# Side-chain changes in a minibinder against ribosomal protein bS20

The target is small ribosomal subunit protein bS20 from Parvibaculum lavamentivorans.

Target sequence: MANTKSAKKAIRVIAKKTAVNKDRRSRMRTFVRKVEEALASGDKTAAQEALRAAQPEIMRAAQKGVIHKNTASRKVSRFTQRVKALS

Starting binder sequence: MEREMKELLRQIEELIEFFREEGEERRVEILEEIREKVEEMLRTGDYSGAEELLDRYKDVNMLHV

In silico complex, binder last:
């Protein structure tokens, strides 16, 4: 009966929550970008420091539902391997 | 309803791009199915399935509502 009006409200609520999550996505990507930049520089110490800062942010994104926990774990694991491979 | 569904469609497209980059292909598949249904609703003007669609969207988006 009020399902069109109810659906409109639900869409607006969902759109707001999706927009909040967009900010969370952007925060995670800022930290990830810094790891990528440090890896590209070849500076192992800088990459270790960048990863140390990024890891809790990647895991926090998973806690907030931005990415799956498995995606977060894989991202950290692959970064760890790449940092280790630097001489 | 048209305005709201167009906004939802735009957000769905952004999420598809994000999850594709992150390698979350299962979420991409579900979002592509949802996008097709939103496009059909916009084309026909028939929004009778909107509530069920929104439940699916909340689940794939892992929103806390």
């Amino acid at each position: 009966m009020a399902n069109t009006k109810s659906a409109k409200k639900a869409i607006r609520v969902i759109a707001k929550k999706t927009a909040v999550n967009k900010d969370r996505r952007s925060r995670m990507r800022t930290f990830v970008r810094k790891v990528e930049e440090a890896l590209a520089s070849g500076d192992k110490t800088a990459a270790q420091e960048a990863l140390r800062a990024a890891q809790p942010e990647i895991m926090r994104a998973a806690q907030k539902g931005v990415i799956h926990k498995n995606t977060a774990s894989r991202k950290v694991s692959r970064f760890t391997q790449r940092v280790k491979a630097l001489s | 309803m048209e305005r709201e569904m167009k906004e939802l469609l735009r957000q769905i497209e952004e999420l598809i791009e994000f999850f594709r980059e992150e390698g979350e292909e299962r979420r991409v598949e579900i979002l592509e199915e949802i996008r097709e249904k939103v496009e059909e609703m916009l084309r026909t003007g028939d929004y009778s399935g909107a509530e069920e669609l929104l439940d699916r969207y909340k689940d794939v988006n892992m929103l806390h509502v």

All structures and binding outcomes here are computed predictions, not measurements.

## The first helix

The L15→F/E22→K mutant is predicted to bind far less strongly than its parent, the starting design. In the parent, binder L15 grazes target T18 and R25, and binder E22 forms a salt bridge with target K75. The mutant cannot be placed reliably. Lysine facing lysine suggests repulsion, although the bulkier phenylalanine may also contribute.

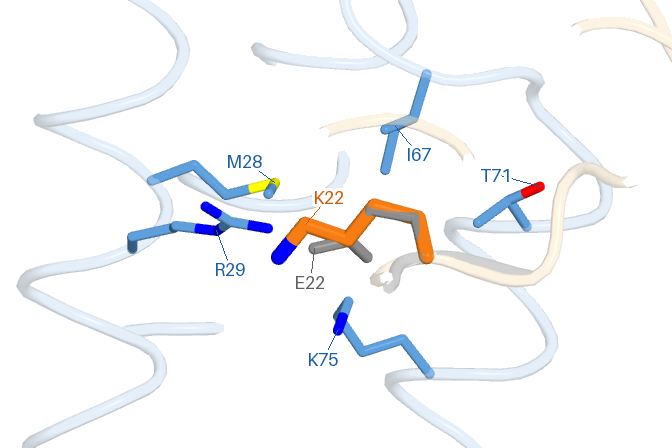
E22→K overlaid on the parent's pose, with the old side chain gray, the new one orange, and target M28, R29, I67, T71 and K75 blue. Throughout, dashed lines are the polar contacts of just the one model drawn; the text counts only contacts that most of the models share.

With E7→L/K37→R, the binder's modelled hold tightens. Binder E7 has no stable partner, whereas leucine rests against target A15; position 37, on the second helix, stays out of contact. The added nonpolar contact is the likelier cause, though neither change is isolated. Both pass into the new parent.

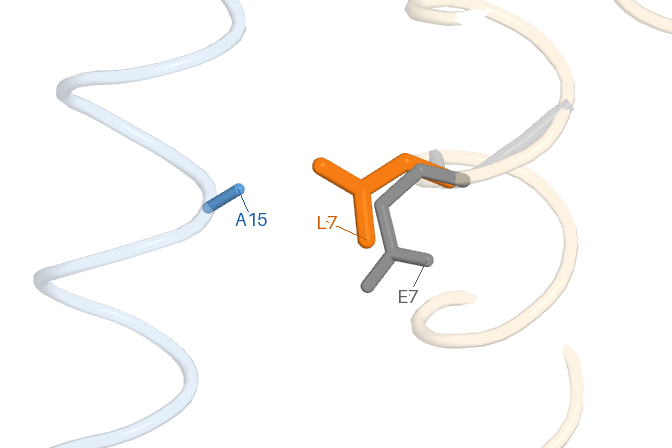
E7→L beside target A15.

Carrying Q11→V, the binder is expected to attach more firmly, and this mutant becomes the parent. Valine gives up glutamine's hydrogen bond to the backbone of target A15 but still lies against A15 and T18. Binder L8 and L15 now meet target I11 and T18, respectively, and binder E14 switches from target K22 to R25. A compact nonpolar residue apparently seats the helix better.

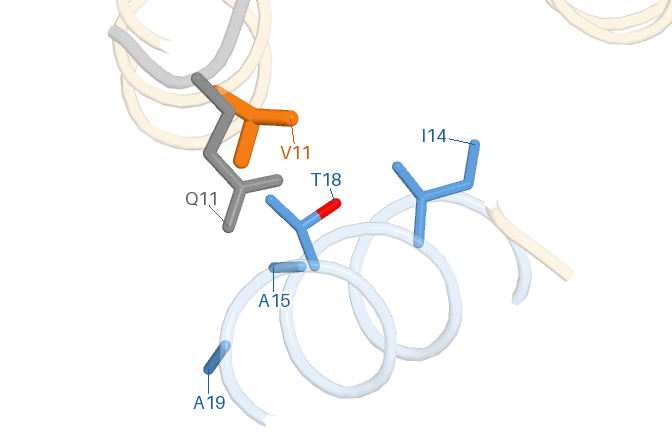
Q11→V among target I14, A15, T18 and A19.

## The tail and the contacts around the target's arginines

For L63→Y, the prediction is essentially no change in binding, and the parent is retained. The leucine in the binder's tail touches target G65, while tyrosine only brushes target H68, an exchange that seems to matter little.

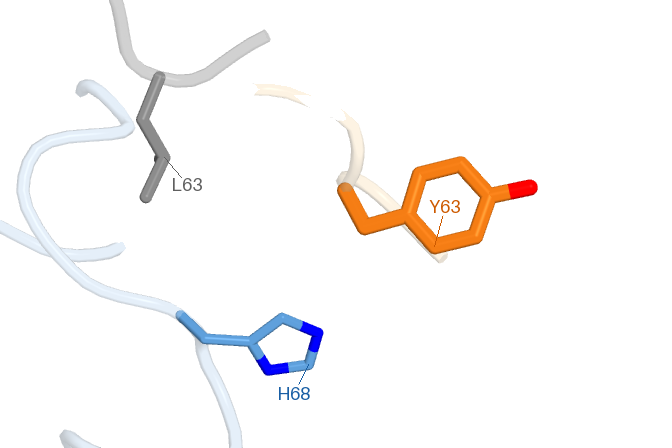
L63→Y near target H68, with the parent overlaid on the mutant's pose.

The L15→N/L63→Y mutant binds less strongly than the parent in the model. Binder N15 trades leucine's contact with target T18 for a hydrogen bond to target R25, and Y63 finds no lasting partner. Salt bridges from binder E14 and E17 to target R25 and R29 disappear. Since L63→Y alone is neutral, suspicion falls on the asparagine.

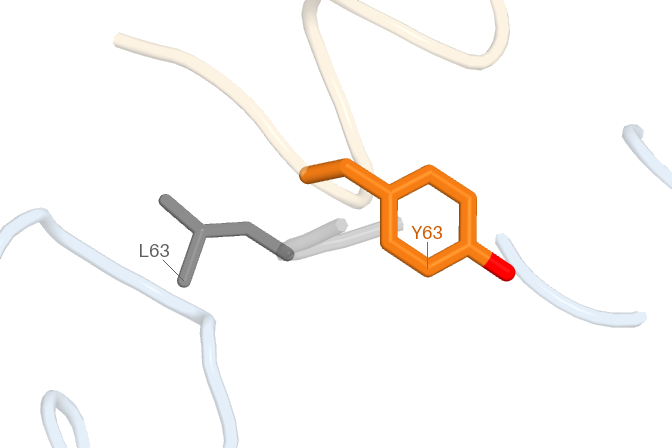
L63→Y, with the parent overlaid on the mutant's pose and no target residue near enough to draw.

With E17→N/E21→G, the predicted hold loosens. Both binder glutamates pair with target R29 in the parent; asparagine loses that contact and glycine scarcely reaches it. Lost charge pairing is a plausible cause, and glycine may also destabilize the helix.

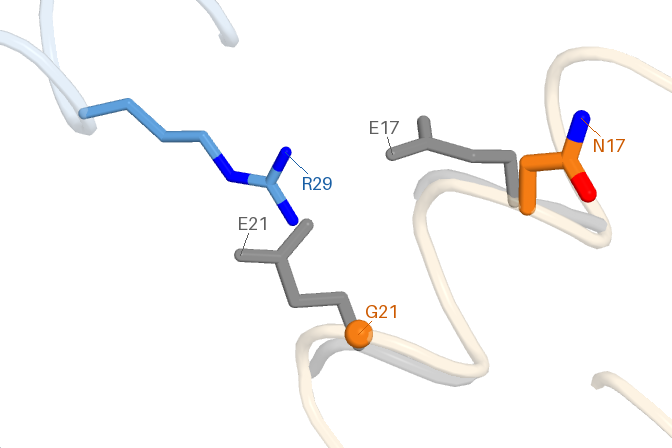
E17→N/E21→G beside target R29.

Carrying K6→R/L63→Y, the binder is expected to attach about as firmly as the parent, which stays in place. Neither lysine nor arginine at binder position 6 engages the target, and position 63 moves from target G65 to H68 without evident benefit.

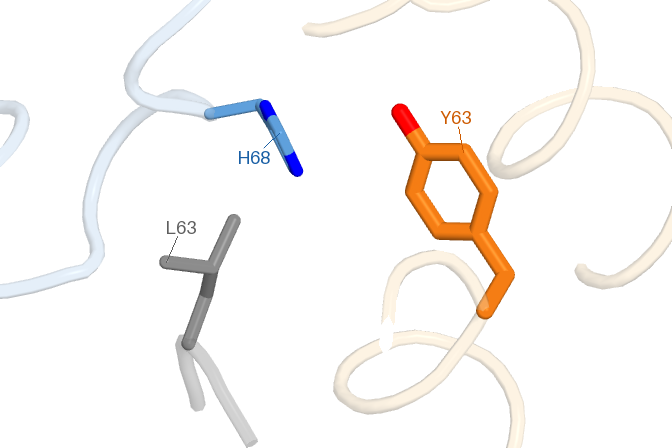
L63→Y and target H68, with the parent superimposed on the mutant's pose.

## The target's loop and the neighboring patch

For R27→K/L63→Y, the forecast is much worse binding. Binder R27 lies against target H68 and hydrogen-bonds to it; lysine does neither, and binder E24 loses its hydrogen bonds to target T71 and the H68 backbone. Binder Y63 settles against target V66 and I67. Because tyrosine is tolerated alone, the missing guanidinium group is the likelier cause.

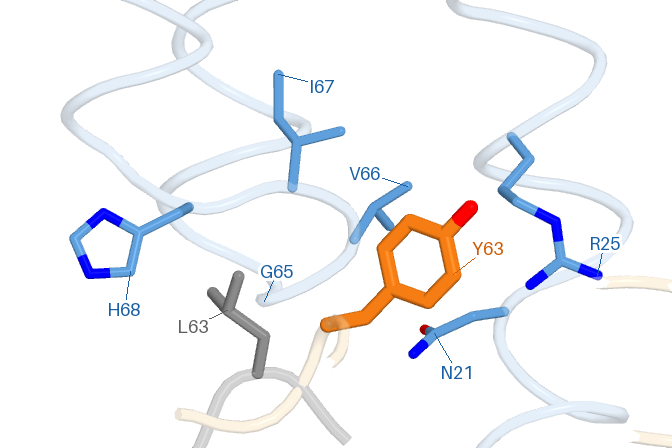
L63→Y with target N21, R25, G65, V66, I67 and H68.

The F18→Y/Y57→W mutant is computed to bind less strongly than the parent. Binder F18 nestles among target R25, M28, R29, V66 and I67, and tyrosine keeps all but M28. Binder W57 preserves the contact with target I14. The added hydroxyl may suit the patch poorly, but the larger tryptophan could also be responsible.

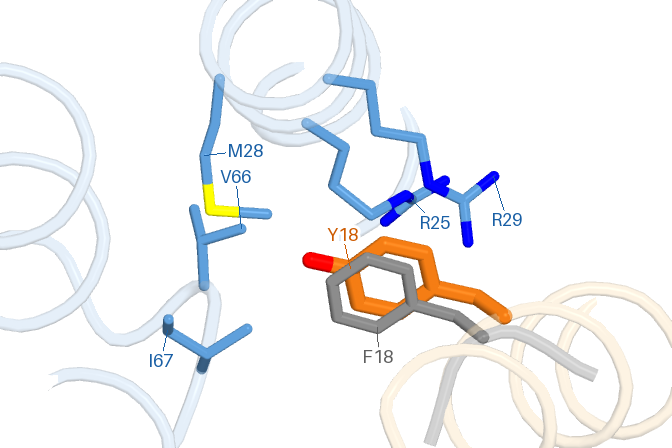
F18→Y among target R25, M28, R29, V66 and I67.

With F18→L/E22→A, the modelled hold loosens greatly, and no dependable arrangement of the complex emerges. The binder loses both its aromatic ring at 18 and the carboxylate that pairs with target R29 and K75. Either loss could matter, and their effects cannot be separated.

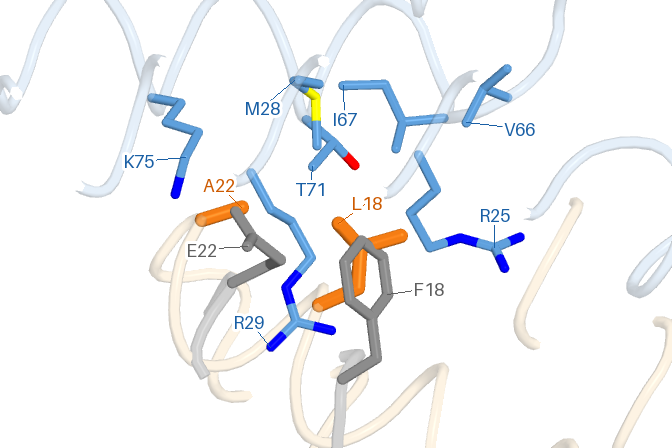
F18→L/E22→A with target R25, M28, R29, V66, I67, T71 and K75.

Carrying R27→I, the binder is predicted to attach less firmly. Isoleucine loses arginine's grip on target H68, and binder E24 releases the H68 backbone while gaining a salt bridge to target R74. As lysine also fails to hold H68, this site seems to need arginine's reach and hydrogen-bonding geometry.

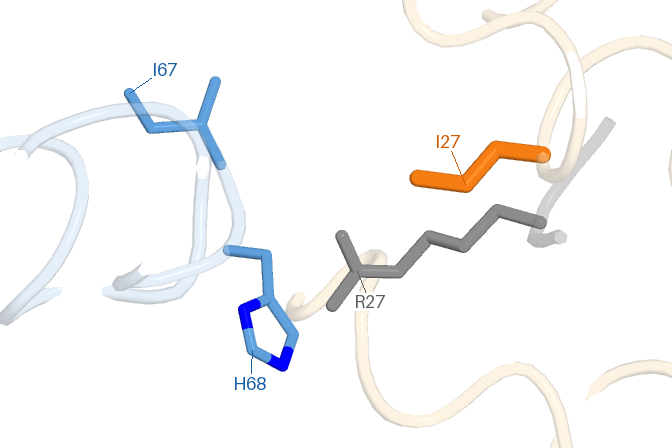
R27→I near target I67 and H68.

## Along the target's N-terminal helix

The prediction for V11→A/V65→Q is much worse binding. Binder A11 loses target A15 and only skims T18, while binder L7 and L8 lose target A15 and I11. At the binder's end, Q65 forfeits a faint contact with target K17. Alanine may be too small to support the surrounding packing, though the tail change could contribute.

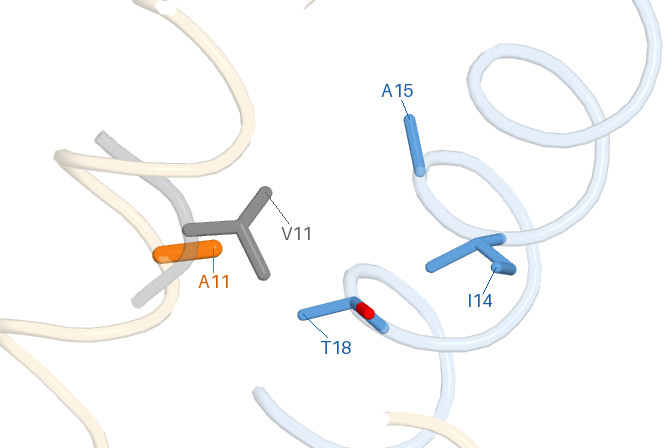
V11→A beside target I14, A15 and T18.

The L53→V mutant is expected to bind about as strongly as the parent and is not adopted. Neither side chain at this third-helix position engages the target. Binder L15 loses target T18 here, suggesting that this contact alone is not decisive.

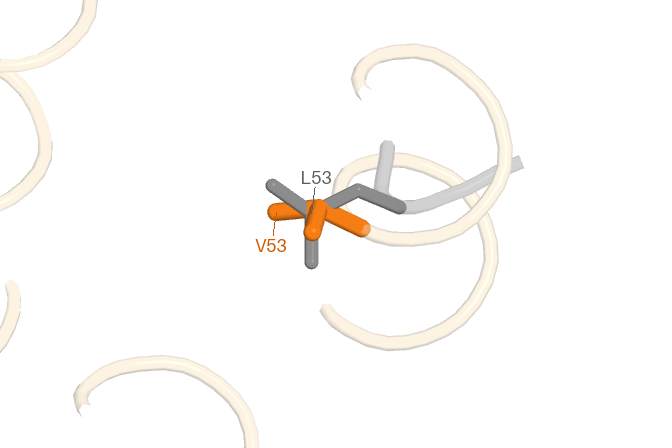
L53→V, with no target residue close enough to show.

With L15→N alone, the computed hold loosens. Asparagine again exchanges target T18 for a hydrogen bond to target R25, and binder E14 and E17 again lose their salt bridges to target R25 and R29. The new polar bond seems to disrupt a more valuable charged network.

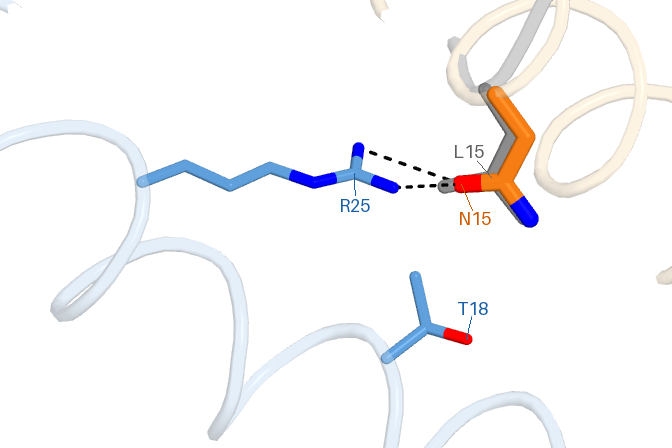
L15→N with target T18 and R25.

Carrying D55→A, the binder attaches with roughly equal firmness in the model, so the parent stands. This third-helix position has no persistent partner before or after, and a new contact between binder M62 and target H68 brings no evident gain.

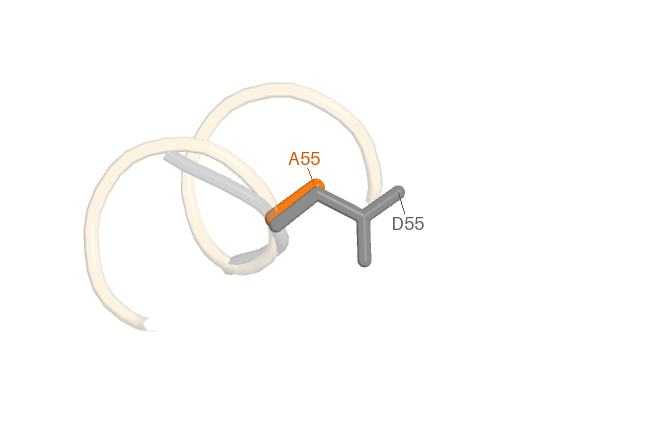
D55→A, with no target residue within drawing distance.

For V11→A/L63→F, worse binding is predicted. Binder A11 again keeps only a marginal contact with target T18. Binder position 63 leaves target G65 for K17 and T18, while binder M1 and M5 disengage from target T4, K8 and I11. The result again fits an undersized alanine, without isolating it.

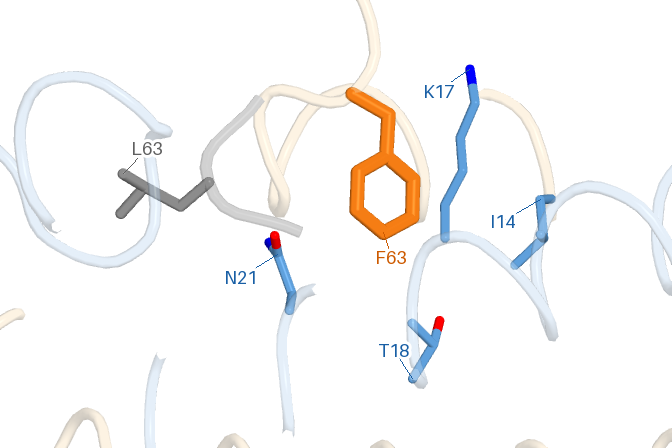
L63→F near target I14, K17, T18 and N21, with the parent overlaid on the mutant's pose.

## The binder's aromatic side chains

The F18→Q/N61→F mutant is predicted to bind far less strongly than the parent. Of the ring's partners, binder Q18 retains only target R25. Binder position 61, previously unengaged, reaches target I14, but the binder moves and its E22 loses target K75. A polar amide probably cannot replace the ring's broad nonpolar surface, although F61 may share the blame.

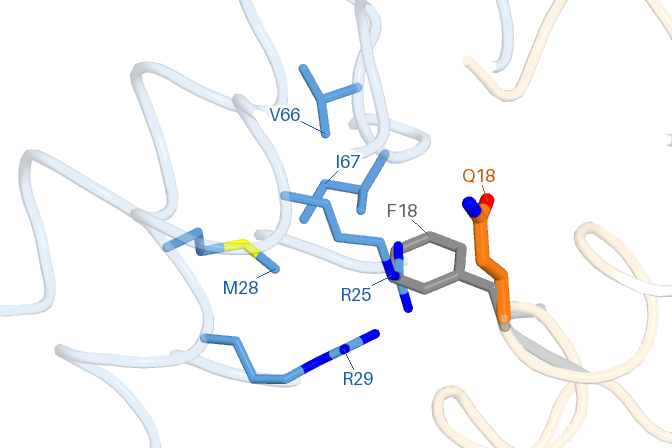
F18→Q with target R25, M28, R29, V66 and I67.

With Y57→V, the modelled hold loosens sharply. Valine still touches target I14, yet the binder repositions, and its E4 loses both target I11 and the salt bridge to target R12. Tyrosine may act as a spacer whose length sets the binder's orientation.

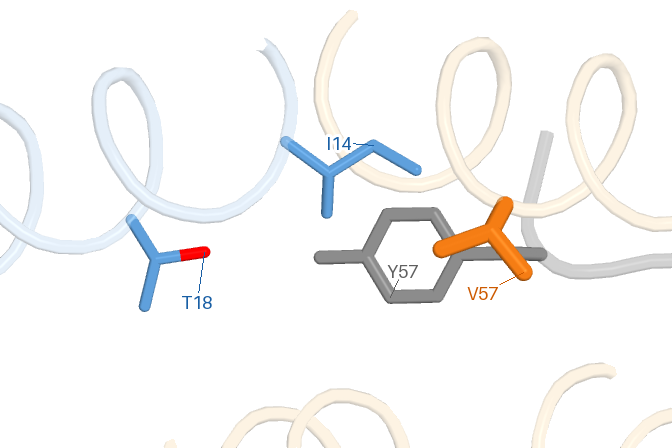
Y57→V near target I14 and T18.

Carrying F19→V/E51→R, the binder is expected to attach far less firmly. Binder position 19 loses a glancing contact with target V66, and position 51 exchanges target N3 for a hydrogen bond to target S6. These small differences do not explain so large a decline. Binder L8, E14 and L15 also lose their former partners, suggesting a wider disturbance.

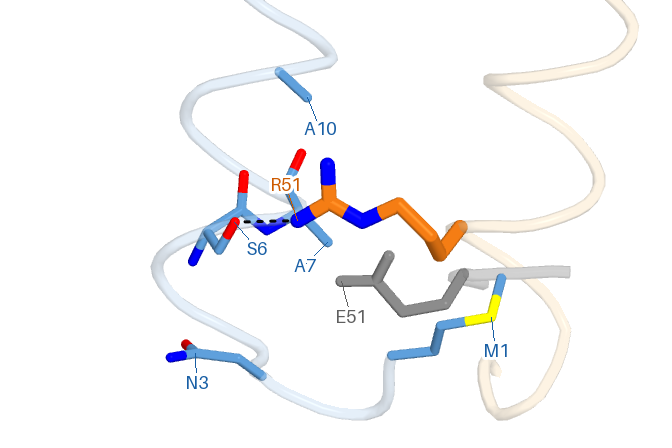
E51→R with target M1, N3, S6, A7 and A10.

## The interface as a whole

The best design carries E7→L/Q11→V/K37→R and is predicted to bind far better than the starting design.

Final sequence: MEREMKLLLRVIEELIEFFREEGEERRVEILEEIRERVEEMLRTGDYSGAEELLDRYKDVNMLHV

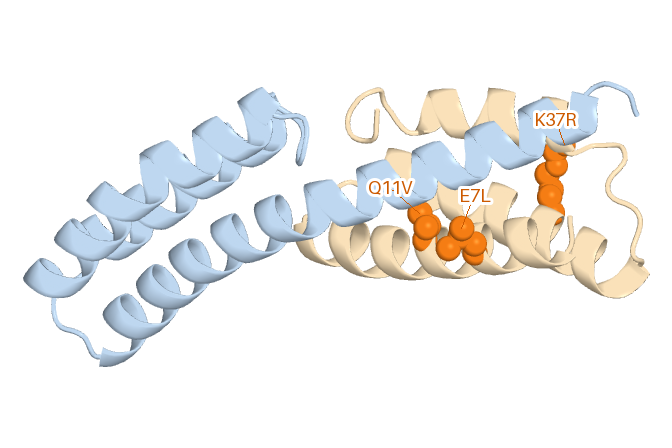
The final complex, with the target pale blue, the binder pale orange, and the side chains of E7→L/Q11→V/K37→R as orange spheres.

The predictions favor a nonpolar stripe, formed by binder L7, L8, V11 and L15, against target I11, A15 and T18. Valine outperforms glutamine at binder position 11, and leucine outperforms asparagine at 15. Aromatic residues flank the stripe: binder F18 covers the patch around target M28, V66 and I67, and binder Y57 meets target I14.

Around this core, the models favor glutamates at binder positions 14, 17, 21 and 22, facing target R25, R29 and K75, with binder E24 and R27 hydrogen-bonding around target H68. Binder positions 6, 53 and 55 tolerate the changes tried, as does 63 with tyrosine.

The predictions argue against shrinking binder Y57, replacing R27 or putting asparagine at 15. On the less direct evidence of paired changes, they also disfavor replacing binder F18, placing alanine at 11, and removing or reversing the negative charges that face the target's basic residues.